# Redesigning a minibinder for an archaeal winged helix-turn-helix regulator

The binder covers a largely helical surface of its target, a winged helix-turn-helix transcriptional regulator from a Candidatus Aenigmatarchaeota archaeon. Helices 3 and 4 of the 92-residue binder lie across this patch of hydrophobic and charged side chains. All structures and binding effects described here come from computation, not experiment.

Target sequence: MEGREKEIILELLSKEKGGLTIQEISRLGKMSRFTATIYIHELLGEGKVVERKIGAYRLFKLKEKKS

Starting binder: DEIERALRNAKNPSRRQLREMLREMRRFVRRQAARLDPASAYIIENLYEDLSEIFHEAAQGGADPQDLLDMLRIIYPAPLRLIRILRKREQQ

Predicted starting complex, target first:
């Protein structure tokens, strides 16, 4: 079950290269804000996701090593 | 563990008691994160802050104490699990 939510988040982020907020991840992934918050931070800790801050907004996107 | 026992045994807690538990949980999580790299510790702090914000919004919105207690039961184990993930990554 835990792996499924992380897969959903990763799939959402792959489609939205500009990133998503936790609220958008919760809505699009059909999971609670708690669940989205927990798993996005786990993905950050695993090095699969990075955070981008734009003013008050916090966007999460897939980590890219191509540049 | 004193916090885990308090969460399990709580009956009819006041909002003040629930806020106190949240503060105690933060202190414990910070102690558990003390040996992490600063970048990893920052991730733990952000997780806890984000979960606490959800708790405070519910409390301000009039959520009853039992719902708030159930939220604490979700909030407490999550940063501890993330600490274990981060420790494993640092050992590589």

Each variant is compared with the parent sequence, meaning the best design up to that point.

## 1. L47N

Binder Leu47, in helix 3, lies against target Thr37 and His41. What is the verdict on L47N?

Predicted binding is weaker, so the parent sequence stands. Asparagine keeps His41 but loses Thr37, and its polar amide probably fills this spot less well than leucine.

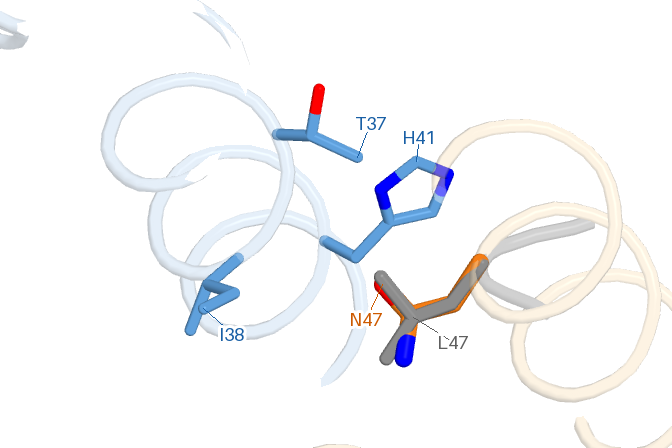
L47N beside target Thr37, Ile38 and His41, with the old side chain gray, the new one orange and target residues blue. These views use one predicted model apiece and draw its polar contacts as dashes; some don't hold up in repeat predictions, and the text doesn't count them.

## 2. I43R

Binder Ile43, in helix 3, rests on target Leu44. What does I43R do to affinity?

It raises predicted affinity and is carried forward. Arginine still meets Leu44, presumably through its hydrocarbon stem, and binder Arg89 picks up target Glu46. These small changes do not clearly explain the gain.

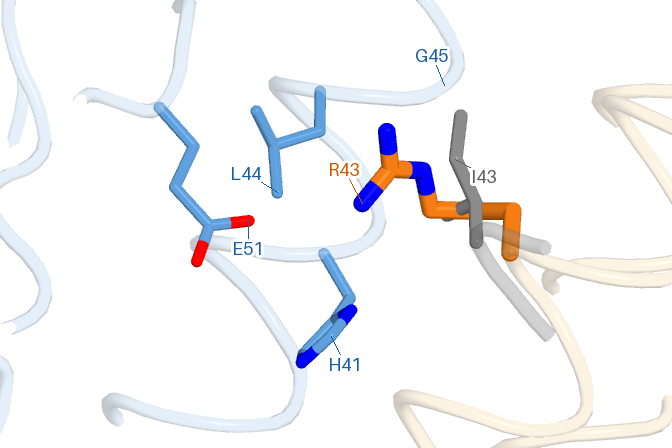
I43R near target His41, Leu44, Gly45 and Glu51.

## 3. D67R

Binder Asp67, in helix 4, has no lasting contact with the target. What is the net effect of D67R?

The models show a net gain in binding, and the parent sequence takes the mutation. Arg67 also stays clear of the target, while binder Arg89 moves near the like-charged target Lys63. Neither observation accounts for the improvement.

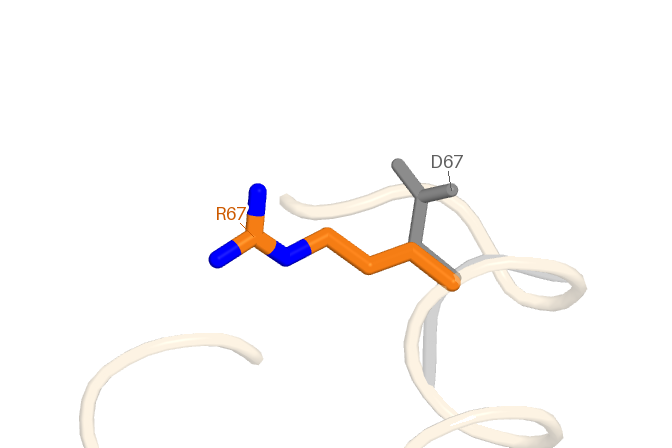
D67R, with no target residue close enough to draw.

## 4. N46S

Binder Asn46, in helix 3, only grazes target His41. How does binding fare with N46S?

Stronger binding is predicted, so serine is kept. It brushes target His41 and Arg58, and binder Arg81 is no longer close to the like-charged target Lys6. A smaller side chain may let the helix settle more comfortably.

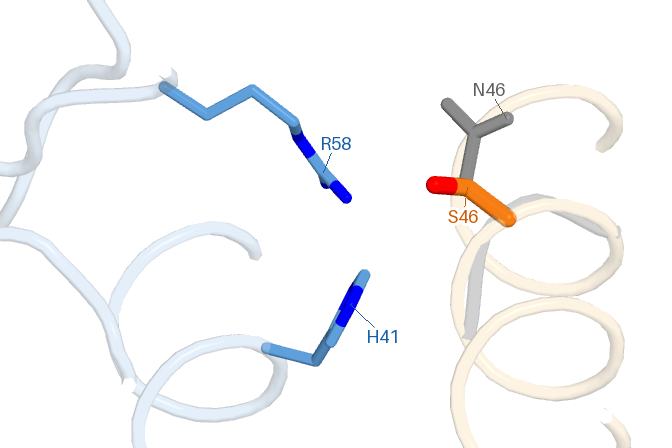
N46S with target His41 and Arg58.

## 5. P77R

Binder Pro77 sits in helix 4 without steadily touching the target. Which way does P77R move affinity?

Computed affinity rises, and the mutation joins the parent sequence. Arg77 makes no steady contact either, but binder Ile74 now reaches target Ile38. Proline disrupts helical hydrogen bonding, so removing it may improve how this helix sits.

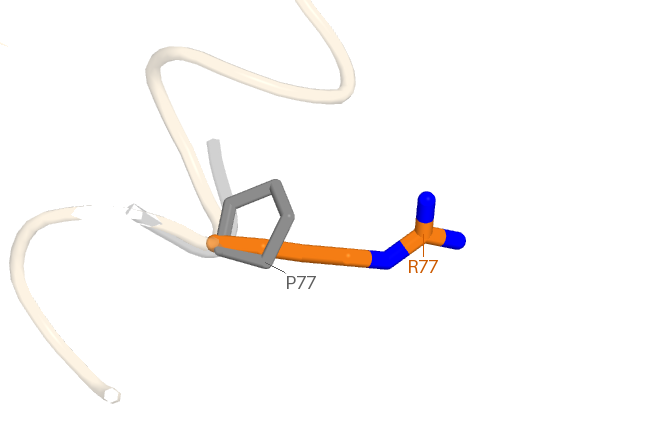
P77R, with no target residue within drawing range.

## 6. I85W

Binder Ile85, in helix 4, leans on target Glu42 and Glu46. What is the overall effect of I85W?

A large loss in binding is predicted, and isoleucine stays. Tryptophan lies on target Gly45 and Glu46. Binder Leu47 gains target Thr37, but binder Ile74, Arg81 and Leu82 lose their packing against target Ile38, Glu42 and His41, respectively. The bulky ring probably pries helix 4 out of position.

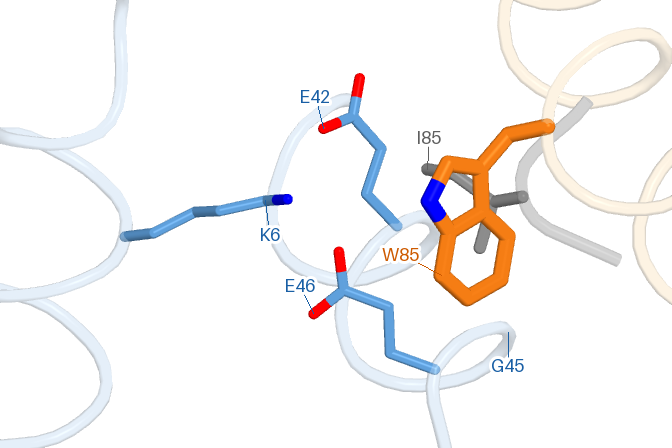
I85W among target Lys6, Glu42, Gly45 and Glu46.

## 7. R81N

Binder Arg81, in helix 4, forms salt bridges with target Glu2 and Glu42 but also sits near target Lys6. What is the verdict on R81N?

Predicted binding hardly changes, and the parent sequence is retained. Asparagine merely skims Glu42. The exposed salt bridges may be worth little, or relief from Lys6 repulsion may offset their loss.

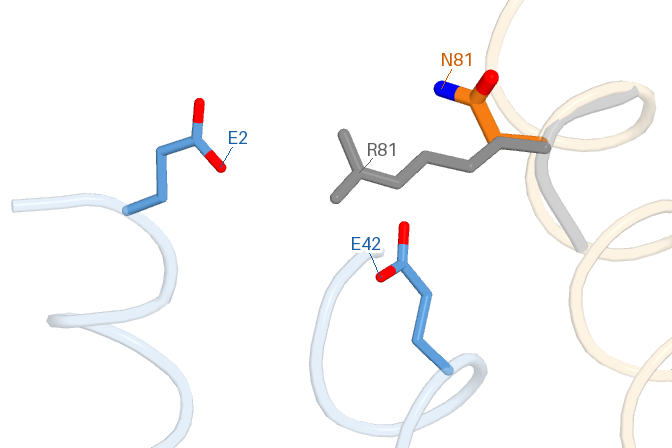
R81N near target Glu2 and Glu42.

## 8. S46L

Binder Ser46 makes light contact with target His41. What does S46L do to affinity?

It lowers predicted affinity, so serine remains. Leucine gets no better hold on His41. Binder Arg89 gains target Gly45, but binder Ile74 and Ile85 slip off target Ile38 and Glu46. Since serine outperforms both asparagine and leucine, small size seems to matter here.

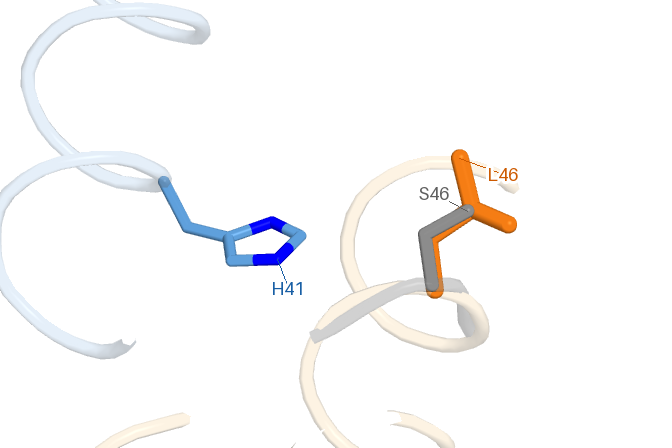
S46L beside target His41.

## 9. L82Q

Binder Leu82, in helix 4, presses against target His41. What is the net effect of L82Q?

The computed loss in binding is large, and the variant is dropped. Glutamine hydrogen-bonds to the His41 backbone and touches target Glu42, while binder Arg81 and Ile85 stop packing against that glutamate. The new bond apparently cannot repay the loss of a snug nonpolar fit.

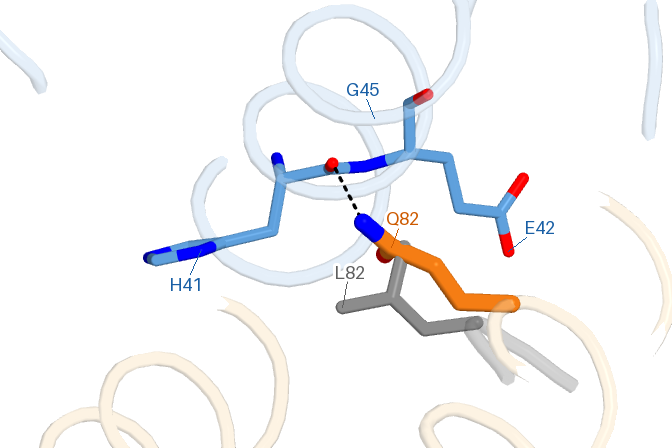
L82Q with target His41, Glu42 and Gly45.

## 10. Q66A

Binder Gln66, in helix 4, makes no persistent target contact. How does binding fare with Q66A?

No real change is predicted, and glutamine is kept. Alanine is also out of contact, which probably explains the indifference.

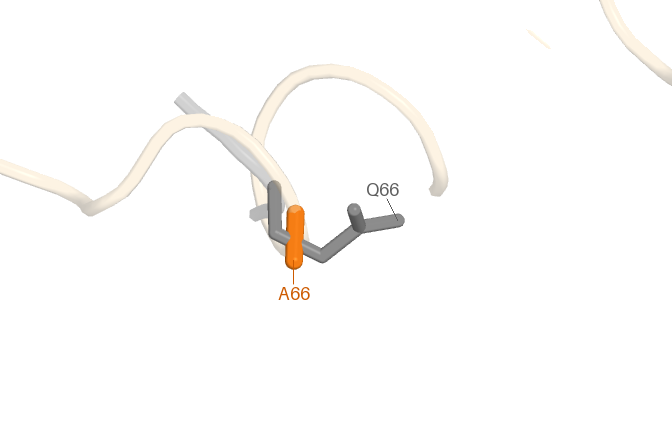
Q66A, with no target residue near enough to show.

## 11. I85T

Binder Ile85 spans target Glu42 and Glu46. Which way does I85T move affinity?

Modelled affinity falls, so the parent sequence stands. Threonine holds only Glu46, and binder Arg81 no longer packs against Glu42. Together with the tryptophan result, this suggests a need for a medium-sized hydrophobic side chain.

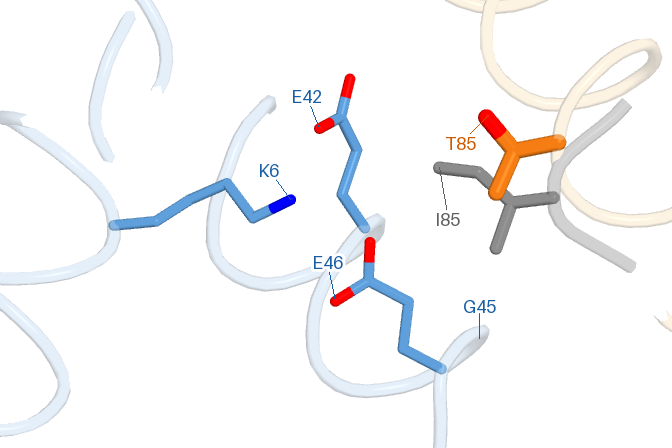
I85T among target Lys6, Glu42, Gly45 and Glu46.

## 12. R15K, R43I, I74T and I75M

Binder Arg15, in helix 2, is out of contact, and Arg43 touches target Leu44. In helix 4, Ile74 and Ile75 meet target Phe34, with Ile74 also reaching target Ile38. What is the combined effect of these mutations?

There is essentially no net effect on predicted binding, and none is adopted. Lys15 stays out of contact, Ile43 keeps Leu44, and Thr74 and Met75 keep Phe34, though Ile38 is lost. Binder Ser46 replaces Asp50 in hydrogen-bonding to target His41, binder Tyr42 bonds to target Glu51, and binder Leu47 gains target Thr37. Gains and losses may cancel.

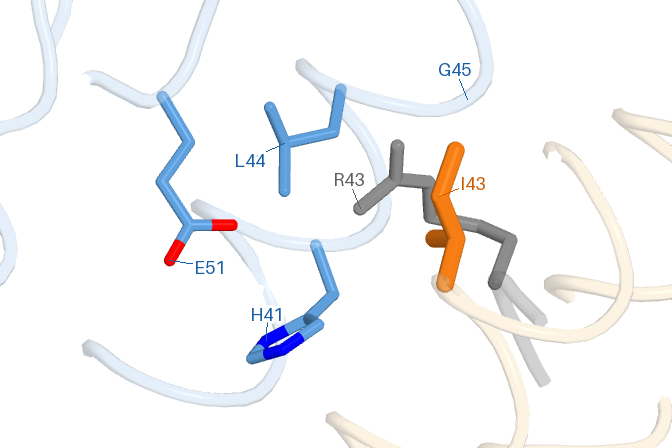
R43I, one mutation in this variant, near target His41, Leu44, Gly45 and Glu51.

## 13. M71V

Binder Met71, in helix 4, lies on target Phe34. What is the verdict on M71V?

Weaker binding is expected, and methionine stays. Valine still touches Phe34, but binder Ile74 and Arg81 lose their packing against target Ile38 and Glu42. A short, branched side chain may shift the helix where flexible methionine fits easily.

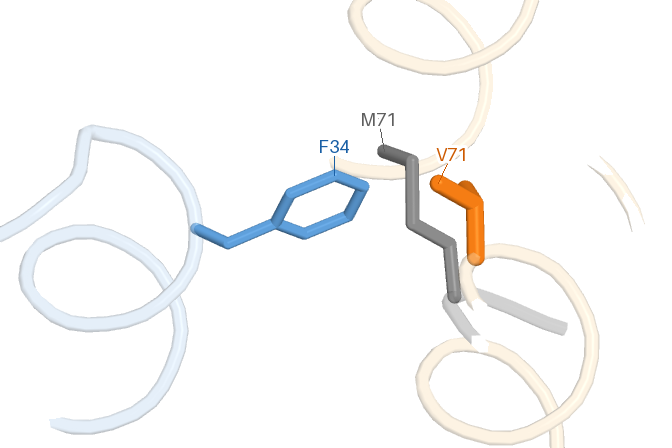
M71V against target Phe34.

## 14. R35K, R43I, P79H and Q91A

Binder Arg43 contacts target Leu44, whereas Arg35 in helix 2 and Pro79 and Gln91 in helix 4 have no steady target partner. What does this set do to affinity?

It raises predicted affinity, and the whole set enters the parent sequence. Of the new residues, only Ile43 touches the target, again at Leu44. Binder Tyr42 now lies against target Glu51 and Lys53, hydrogen-bonding to the glutamate. Binder Asp50 loses its hydrogen bond to target His41, and binder Ile74 and Arg89 leave target Ile38 and Glu46. Removing another helical proline might help, but no single mutation can be credited.

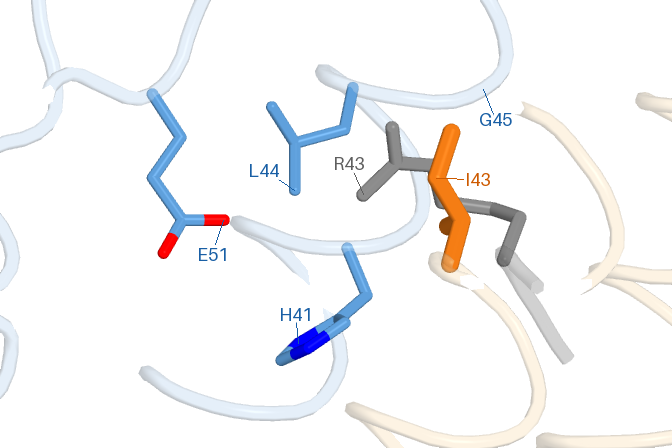
R43I, from this set, with target His41, Leu44, Gly45 and Glu51.

## 15. D50G, L51I, I54M and R81A

In binder helix 3, Asp50 touches target Thr37 and pairs with target Arg58. Binder Leu51 covers target Phe34, Thr37 and Ile38, binder Ile54 meets target Arg33 and Phe34, and binder Arg81 pairs with target Glu42. What is the net effect of changing them together?

A net loss in binding is predicted, so the set is discarded. Gly50 loses contact, Ile51 gives up Ile38, Met54 keeps its partners and Ala81 only grazes Glu42. Binder Leu47 picks up Ile38, while binder Tyr42 leaves target Lys53. The lost Arg58 salt bridge and glycine's poor helix propensity are plausible causes, though neither is isolated.

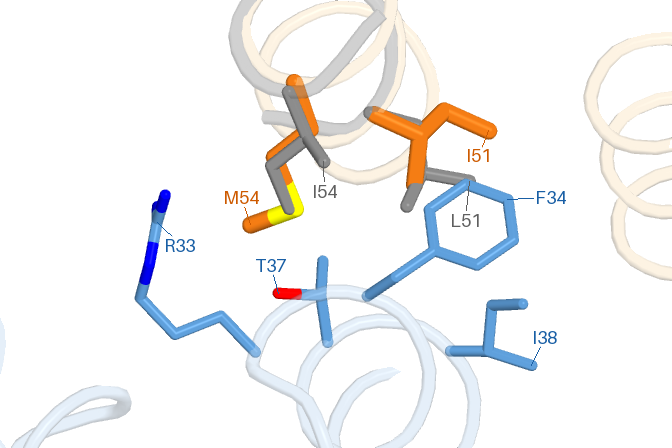
L51I and I54M against target Arg33, Phe34, Thr37 and Ile38.

## 16. Y42R

Binder Tyr42, in helix 3, rests on target strand residues Glu51 and Lys53 and hydrogen-bonds to both. How does binding fare with Y42R?

Predicted binding is about the same, and tyrosine is retained. Arginine makes no steady contact, which suggests that the tyrosine interactions add little. Binder Arg89 also moves away from target Lys63, which could mask a cost.

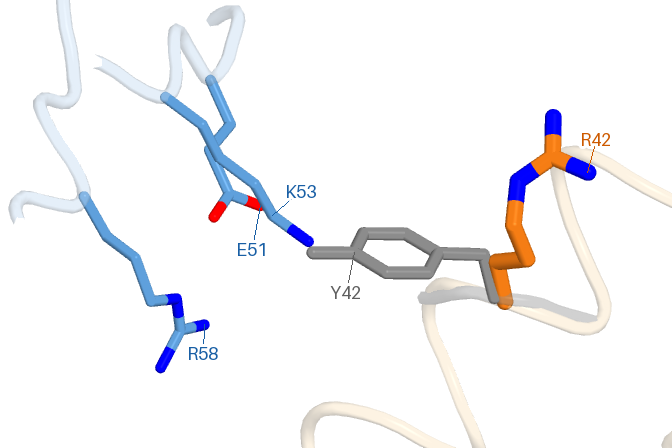
Y42R near target Glu51, Lys53 and Arg58.

## The resulting design

Variant 14 is the best overall, with a confidently modelled interface and far better predicted binding than the start. It carries R35K, N46S, D67R, P77R, P79H and Q91A, and position 43 is back to isoleucine.

Final binder: DEIERALRNAKNPSRRQLREMLREMRRFVRRQAAKLDPASAYIIESLYEDLSEIFHEAAQGGADPQRLLDMLRIIYRAHLRLIRILRKREAQ

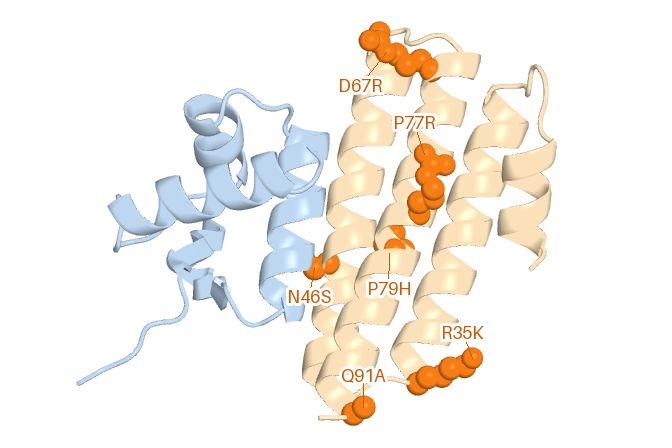
The final complex, with the target pale blue, the binder pale orange and side chains that differ from the start as orange spheres.

## What this target wants from a binder

The predictions favor hydrophobic side chains along the target helix running through Phe34, Thr37, Ile38, His41 and Glu42. On the binder, Leu82 and Ile85 are the most sensitive positions tried, followed by Leu47 and Met71. Binder Leu51, Ile54, Ile74, Ile75 and Ala78 complete the cover over target Phe34 and Ile38, although none is tested alone.

At the edge, the models prefer small, polar binder Ser46, which hydrogen-bonds to target His41 and Arg58 in the final structure. Binder Asp50 and Glu57 supply negative partners for target Arg58 and Arg33, with their individual value unsettled. Binder positions 42, 43, 66 and 81 appear more tolerant.

The predictions argue against polar replacements at binder positions 47, 82 and 85, bulk at 46 or 85, valine at 71, and probably proline at 77.